The binder covers a surface made of strands, connecting loops and a short helical turn on an OB domain-containing protein from Spiroplasma. Acidic side chains lie there alongside lysines, asparagines and a few hydrophobic groups. The binder is a nanobody of 113 residues, numbered sequentially along the chain, as is the target. All structures and binding outcomes here are predictions from modeled complexes, not measurements.

Target sequence: MYNNNRSNNNFQRRNDDIISNVQFPIMGDKGTNFKTVNSKDGGSHDLFEFWVEDNGNEVHCIAWDDVANKLKSEFDFDNFKNIIITYKKRLNKFTEKTDYSVREFSLVA

Starting binder: DVQLQASGGGSVQAGGSLRLSCVASQNISNRYLLGWYRQVPGSQRERVALIQGGSILYAGSVEGRFTISRDNAKNSIYLQMNNLKPEDSAVYYCRASHRDGYWGQGTQVTVSS

The predicted pose of the binder on its target:
């Protein structure tokens, strides 16, 4: 089904796949951040940021709205050193690095 | 900066055991993510075992055979490798991180059939 790139770009597949249920150690000393961002359309969005280690690389993680609020209430590095996430990889245009956009999570001791 | 010195590699027959050691140049707190990684030439480096406070993670391929531990008095982390297989042959690296990551030099492990 995949990986037939002999044709024109009509067969090129965008890789926006969700990556499910992967466990990462939390990098607690890089910190966390929670903030509410107002949009021009009058809405507001909650944002939670944290860091994980992925195979020797420090990776920035972002969650929005309901997931962000759940993380804000549950995140506790003193008691949970690992996190299982379902995520998408997203290029952060300001840092030019890949972020993990968190769709679901479970904290692990 | 933390400097790390890895040792304990060598050659062993399949089914044998080795113990890797990694000594840190300064005290490493429970907030450090400590671990062992390995790399075969031409491949990406892979995680072997991590320890952070009381939390331990193993790669599935080594679980039940390898044991990571730490000795705070000696500023050291260890990897006890039992029932070694040829697939375990690699250069092994230790790493310590909290805000920034620091790598030790590699130590070669070679497992013969």
């Amino acid at each position: 089904m995949y990986n037939n790139n002999r044709s024109n770009n009509n067969f090129q597949r965008r890789n926006d796949d969700i990556i499910s249920n992967v466990q990462f150690p939390i990098m607690g000393d890089k910190g966390t951040n929670f903030k509410t961002v107002n949009s021009k359309d009058g809405g507001s969005h909650d944002l939670f940021e944290f860091w994980v280690e992925d195979n020797g690389n420090e990776v920035h993680c972002i969650a929005w709205d309901d997931v962000a609020n759940k993380l804000k209430s549950e995140f506790d590095f003193d008691n949970f050193k690992n996190i299982i996430i379902t995520y998408k990889k997203r290029l952060n245009k300001f840092t030019e690095k890949t972020d993990y956009s968190v769709r679901e999570f479970s904290l692990v001791a | 900066d933390v400097q790390l010195q890895a040792s304990g590699g060598g050659s062993v027959q399949a089914g044998g055991s080795l113990r890797l050691s990694c000594v840190a140049s300064q005290n490493i707190s429970n907030r450090y993510l400590l671990g062992w990684y390995r790399q075969v030439p031409g491949s990406q480096r892979e995680r072997v075992a991590l320890i952070q406070g009381g939390s331990i993670l193993y790669a599935g391929s080594v679980e039940g055979r390898f044991t990571i531990s730490r000795d705070n008095a000696k500023n050291s982390i260890y990897l006890q490798m039992n029932n070694l297989k040829p697939e375990d042959s690699a250069v092994y690296y230790c790493r310590a991180s909290h805000r920034d990551g620091y790598w030790g030099q590699g130590t070669q492990v070679t497992v013969s059939s």

In the starting model, the binder's CDR1 and CDR3 meet the target's helical D29, while CDR2 lies along the target's P25, K81 and N82. Framework residues Y37 and R47 engage the target's E53. Each mutant is compared with the baseline, the best design up to that point.

## Mutant 1: H98R

For H98R, in CDR3, the predicted outcome is a gain of affinity. Histidine packs against the target's D29, and arginine keeps that contact while adding a salt bridge. Its longer, reliably positive side chain suits an aspartate and may contribute to the gain, although a new contact does not prove a cause. H98R enters the baseline.

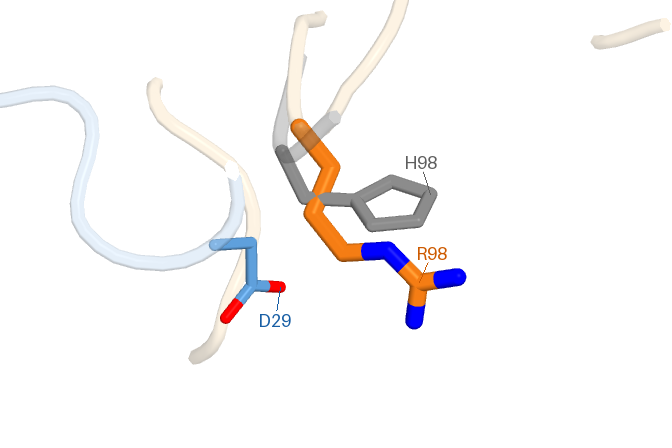
H98R beside the target's D29, with the old side chain in gray, the new one in orange and target residues in blue. In every panel, a dashed line is a polar contact in that particular model; the text follows the consensus of the predictions, so the two can differ.

## Mutant 2: R98N, D100L, G101P

The CDR3 variant carrying R98N, D100L and G101P is predicted to lose much of its affinity. It has no reliable modeled placement, so its contacts are unknown. In the baseline, R98 pairs with the target's D29, while D100 and G101 only graze the target's E58. Proline could distort the loop where glycine allows flexibility, but the three effects cannot be separated. The baseline stands.

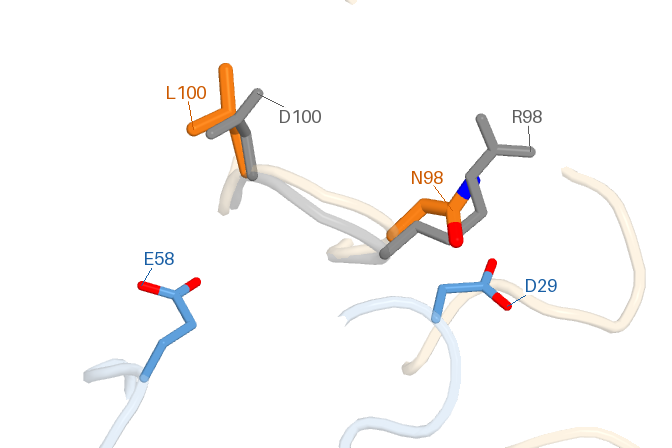
R98N and D100L laid onto the earlier design's pose, with the target's D29 and E58.

## Mutant 3: R95T

With R95T, predicted binding is far weaker than the baseline's. R95, in CDR3, packs against the target's G56, hydrogen-bonds to its backbone and forms a salt bridge with the target's E58. Threonine is short, uncharged and branched close to the backbone. The complex cannot be modeled with confidence, leaving open whether lost contacts or an altered loop shape is responsible. R95 stays.

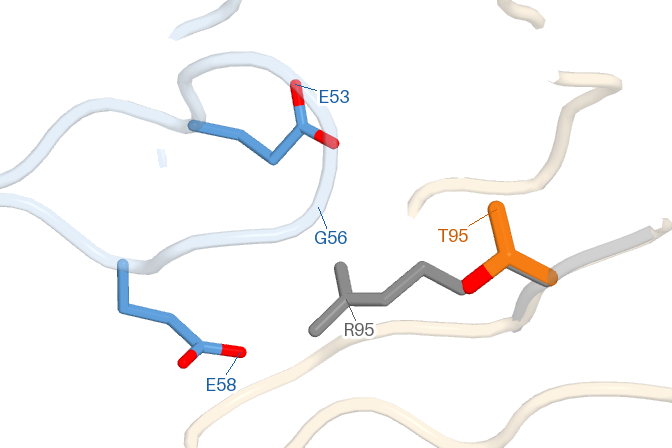
R95T laid onto the earlier design's pose, with the target's E53, G56 and E58.

## Mutant 4: S55R, R98H, D100N

If S55R, R98H and D100N are made together, the baseline is expected to remain much the better binder. In CDR2, S55 packs against the target's K81 and hydrogen-bonds to its N82. Arginine gives up both contacts to pack against the target's A109 and bond to its backbone. H98 still touches the target's D29, with a hydrogen bond replacing the salt bridge, and N100 stays marginal to the target's E58.

A positive charge may be unwelcome near the lysine, but the mutant also undoes H98R, so the blame cannot be assigned. None of the three is kept.

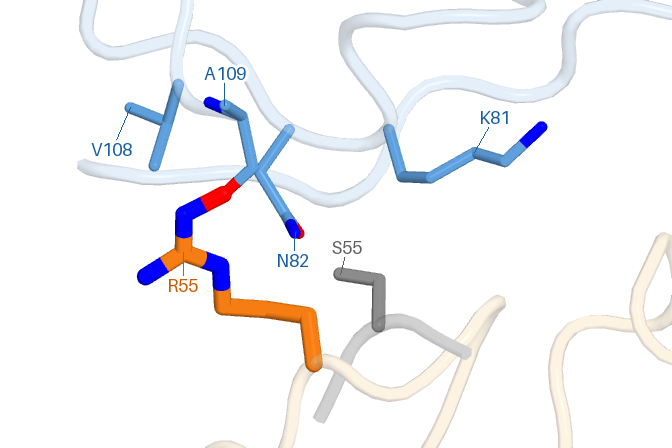
S55R with the target's K81, N82, V108 and A109.

## Mutant 5: L33F, Q52M, G101F

Combining L33F, Q52M and G101F gives what is predicted to be a much poorer binder. L33, in CDR1, packs against the target's P25 and E53. Q52, in CDR2, hydrogen-bonds to the backbone of the target's I26 and rests against its F77. Methionine lacks glutamine's amide, and both phenylalanines demand more room, including one where G101 only skims the target's E58. Any of these could matter, since no dependable complex emerges. The baseline is unchanged.

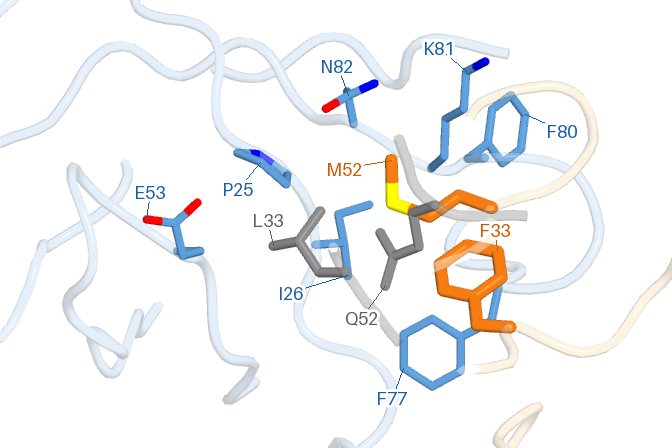
Q52M and L33F amid the target's P25, I26, E53, F77, F80, K81 and N82.

## Mutant 6: L33R, S55F, G101E

For L33R, S55F and G101E, the predicted outcome is a large loss of affinity. The model cannot settle on a binding position. Arginine puts a charge where leucine packs against the target's P25 and E53, and phenylalanine cannot supply serine's hydrogen bond to the target's N82. Glutamate also brings negative charge near the target's E58. Each is a plausible liability, none is isolated, and all are discarded.

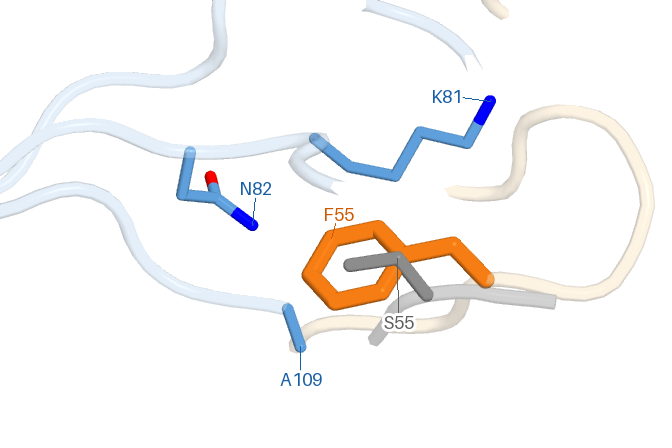
S55F with the target's K81, N82 and A109.

## Mutant 7: L33I, L57A, R95K

The L33I, L57A and R95K variant is computed to bind far more weakly, and its placement is uncertain. Isoleucine shifts the branch point of the side chain facing the target's P25 and E53. Alanine shortens a CDR2 residue that only brushes the target's Q23, P25 and N82. Lysine keeps the charge near the target's G56 and E58 but lacks arginine's flat guanidinium group. Even modest substitutions can evidently be costly in combination, and the baseline stands.

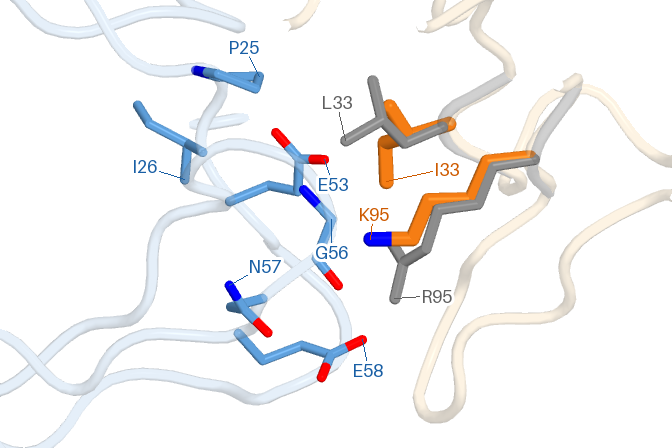
R95K and L33I laid onto the earlier design's pose, with the target's P25, I26, E53, G56, N57 and E58.

## Mutant 8: R98K

With R98K, predicted binding is about equal to the baseline's. Lysine packs against the target's D29 as arginine does, but the salt bridge disappears. That particular bridge therefore seems dispensable, at least when a positive side chain remains nearby. R98 is retained.

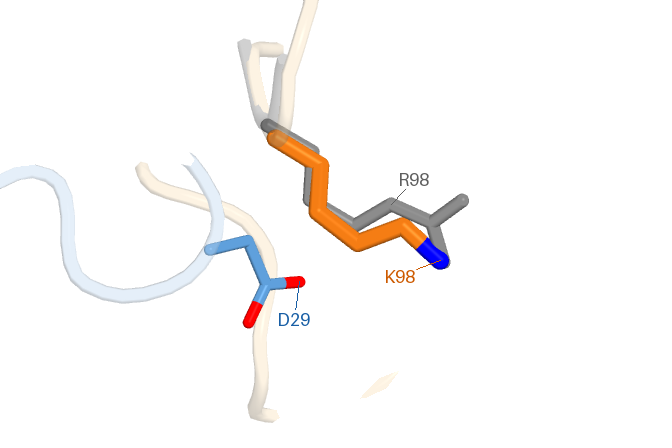
R98K beside the target's D29.

## Mutant 9: L33V

If L33V is made, the baseline is expected to outperform it by a wide margin. Leucine reaches the target's P25 and E53, whereas the valine mutant has no trustworthy bound arrangement. Valine is also hydrophobic, but is one carbon smaller and branches earlier. This single mutation suggests that leucine's shape matters, either against the target or in supporting neighboring binder residues. That fits the mutants carrying phenylalanine, arginine or isoleucine here, and L33 stays.

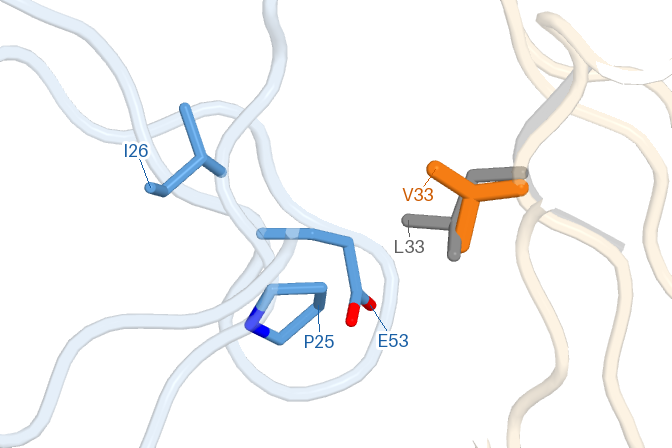
L33V with the target's P25, I26 and E53.

## Mutant 10: R95G

R95G is predicted to be a much worse binder. Glycine has no side chain to reach the target's G56 or E58, and it may also loosen the base of CDR3. Without a credible model of the complex, these explanations cannot be told apart. The baseline keeps R95.

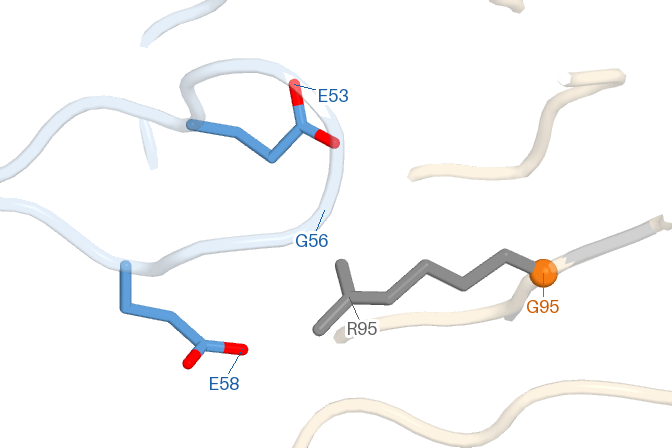
R95G laid onto the earlier design's pose, with the target's E53, G56 and E58.

## Mutant 11: L50I

For L50I, in CDR2, the predicted outcome is stronger binding. Both leucine and isoleucine pack against the target's P25, so the contacts alone do not explain the gain. Isoleucine may fit the nonpolar proline ring more closely, or its early branch may steady the binder's strand. L50I joins H98R in the baseline.

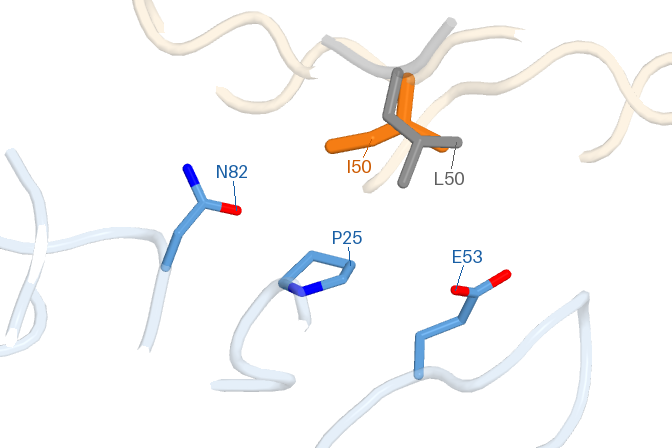
L50I with the target's P25, E53 and N82.

## Mutant 12: R95S

The R95S variant is predicted to keep roughly the baseline's affinity. Serine makes no lasting contact with the target, giving up arginine's interactions with the target's G56 and E58. Elsewhere, the binder's L57 gains packing against the target's P25.

Arginine's contacts are thus not essential in this design, and their loss is an incomplete explanation for the threonine and glycine results. Serine might preserve the loop's shape better, or I50, absent from those mutants, might make the interface more tolerant. R95 is retained.

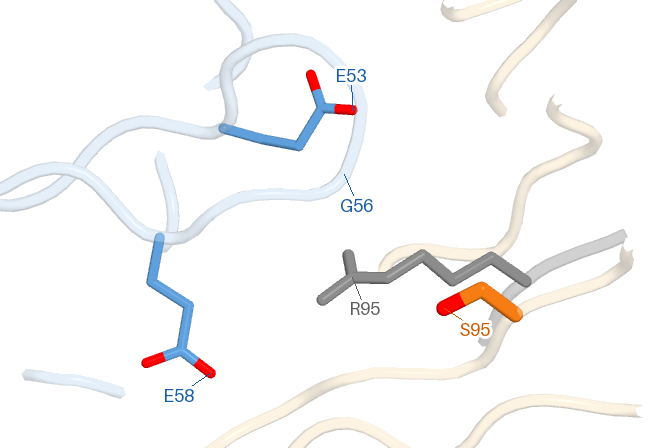
R95S with the target's E53, G56 and E58.

## Mutant 13: R31N, L33Y, I50L

With R31N, L33Y and I50L, predicted binding falls far below the baseline's, and no convincing complex forms in the model. Asparagine removes the CDR1 charge that pairs with the target's D29. Tyrosine puts a bulky ring where leucine meets the target's P25 and E53, and I50L reverses the earlier gain beside that proline. The result fits a preference for L33 without isolating it. All three are dropped.

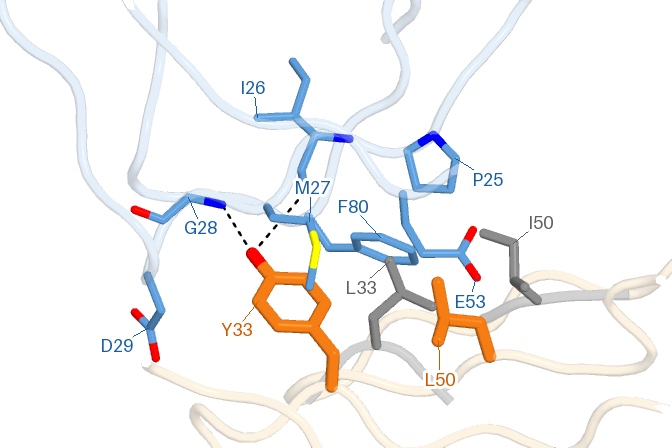
L33Y and I50L with the target's P25, I26, M27, G28, D29, E53 and F80.

## Mutant 14: L57E

If L57E is introduced, the baseline is expected to be the far stronger binder. Leucine packs against the target's Q23, and glutamate hydrogen-bonds to it instead. The binder's Q52 also gains a hydrogen bond to the backbone of the target's K81. Extra hydrogen bonds need not mean a better interface: stripping water from a carboxylate near the target's nonpolar P25 may cost more than they return. L57 stays.

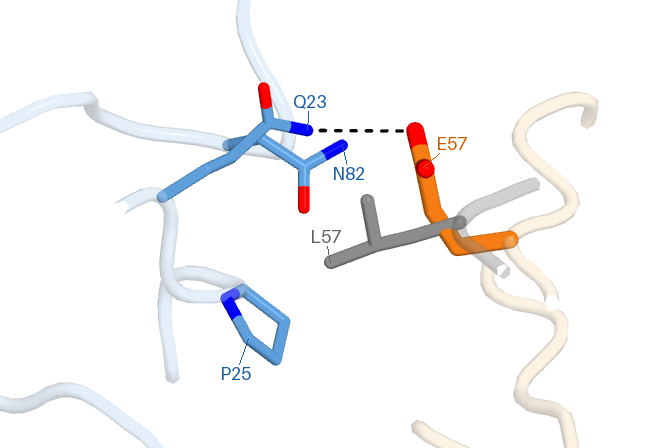
L57E with the target's Q23, P25 and N82.

## Mutant 15: S29F

S29F, in CDR1, is probably a neutral change in predicted affinity. Neither serine nor phenylalanine makes a persistent contact with the target. The added hydrophobic ring apparently has no partner to pack against, and the mutation is not kept.

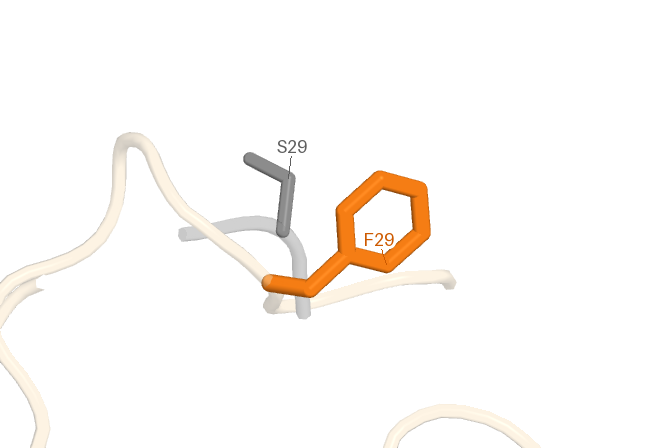
S29F, with no target residue close enough to be drawn.

## Mutant 16: D100H

For D100H, the predicted outcome is essentially no change in affinity. Aspartate and histidine both sit at the fringe of the target's E58. Removing a negative charge near a glutamate could help in principle, but this CDR3 position seems too loosely engaged to benefit. D100 remains.

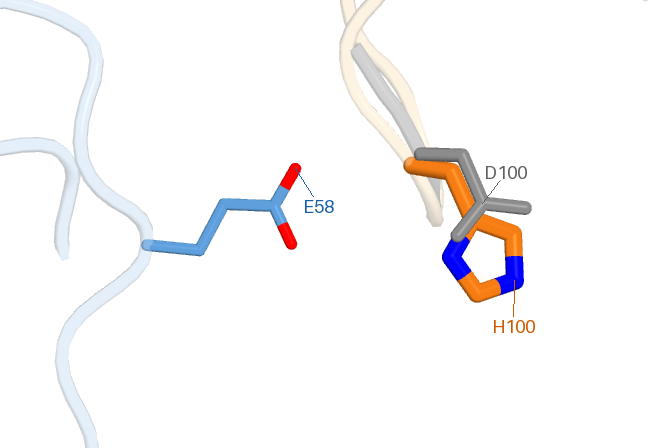
D100H near the target's E58.

## Mutant 17: R98N

The R98N variant is predicted to bind about as well as the baseline. Asparagine keeps the packing against the target's D29 while losing both the charge and the salt bridge. Position 98 therefore does not seem to need a positive residue, and charge alone cannot readily explain arginine's advantage over histidine. Suspicion in mutant 2 shifts toward D100L and G101P, although the baseline has since changed. R98 stays.

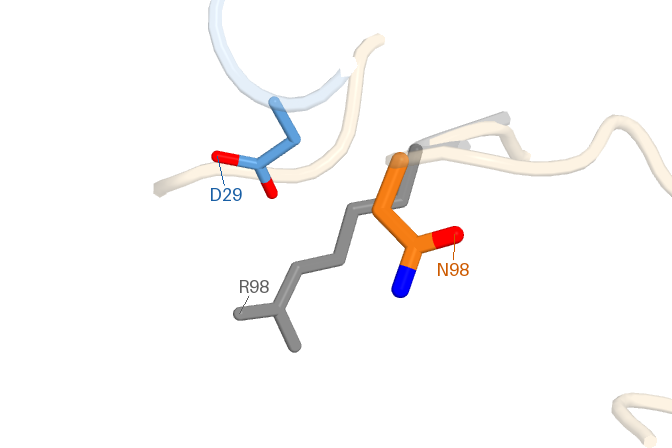
R98N beside the target's D29.

## Mutant 18: I28L, N30G, S97W

With I28L, N30G and S97W, predicted binding is better than the baseline's. CDR1 positions 28 and 30 make no steady target contact before or after. In CDR3, S97 only grazes the target's M27, whereas tryptophan packs against the target's M27, D29 and K30 and hydrogen-bonds to its E58. The binder's L57 gains packing against the target's P25 as L33 loses it, and R99 gives up its packing and backbone hydrogen bond with the target's D29.

The indole ring offers both a broad packing face and a hydrogen-bond donor, making it a plausible source of the gain. The CDR1 mutations could also contribute by reshaping their loop. All three are carried forward.

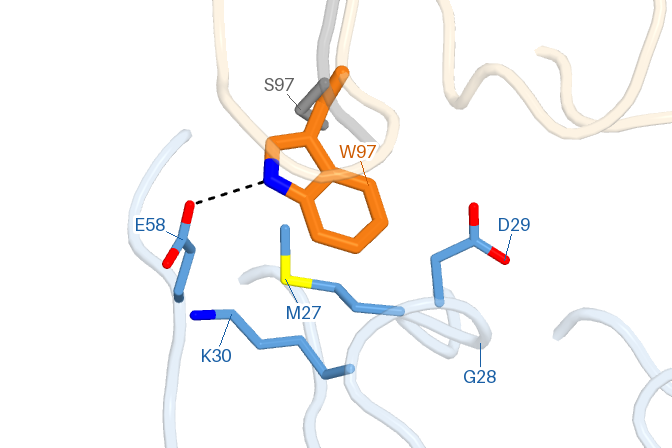
S97W with the target's M27, G28, D29, K30 and E58.

## The final design

Mutant 18 is the best design overall, carrying I28L, N30G, L50I, S97W and H98R. Its interface is modeled with confidence, and it is predicted to bind far better than the starting nanobody.

Final binder: DVQLQASGGGSVQAGGSLRLSCVASQNLSGRYLLGWYRQVPGSQRERVAIIQGGSILYAGSVEGRFTISRDNAKNSIYLQMNNLKPEDSAVYYCRAWRRDGYWGQGTQVTVSS

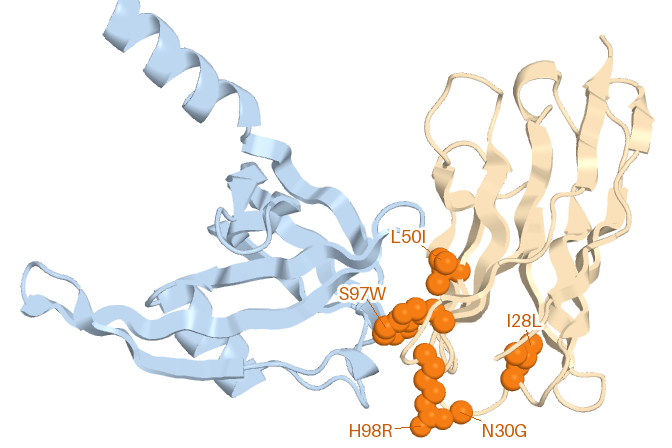
The final complex, with the target in pale blue, the binder in pale orange and side chains that differ from the start as orange spheres.

## What the target favors

The predictions favor aliphatic side chains of particular shapes around the target's Q23, P25 and E53: leucine at binder position 33, isoleucine at 50 and leucine at 57. They also favor tryptophan at 97, spanning the target's M27, D29, K30 and E58, though it is tested only together with L28 and G30.

Polar contacts surround this packing. The binder's R31 and R98 pair with the target's D29, and Q52 bonds to the backbone of the target's I26. Framework residues Y37, R45, R47 and W103 cover the target's E53, N55 and G56, but their individual importance is untested. Arginine is a sound choice at 95 and 98, although serine at 95 and lysine or asparagine at 98 are predicted to do about as well.

The predictions argue against valine at 33, glutamate at 57, and threonine or glycine at 95. Other replacements of L33, bulky residues at 55 and replacements of G101 are suspect, but fare badly only in combinations. Phenylalanine at 29 and histidine at 100, where contact with the target is absent or marginal, bring no predicted benefit.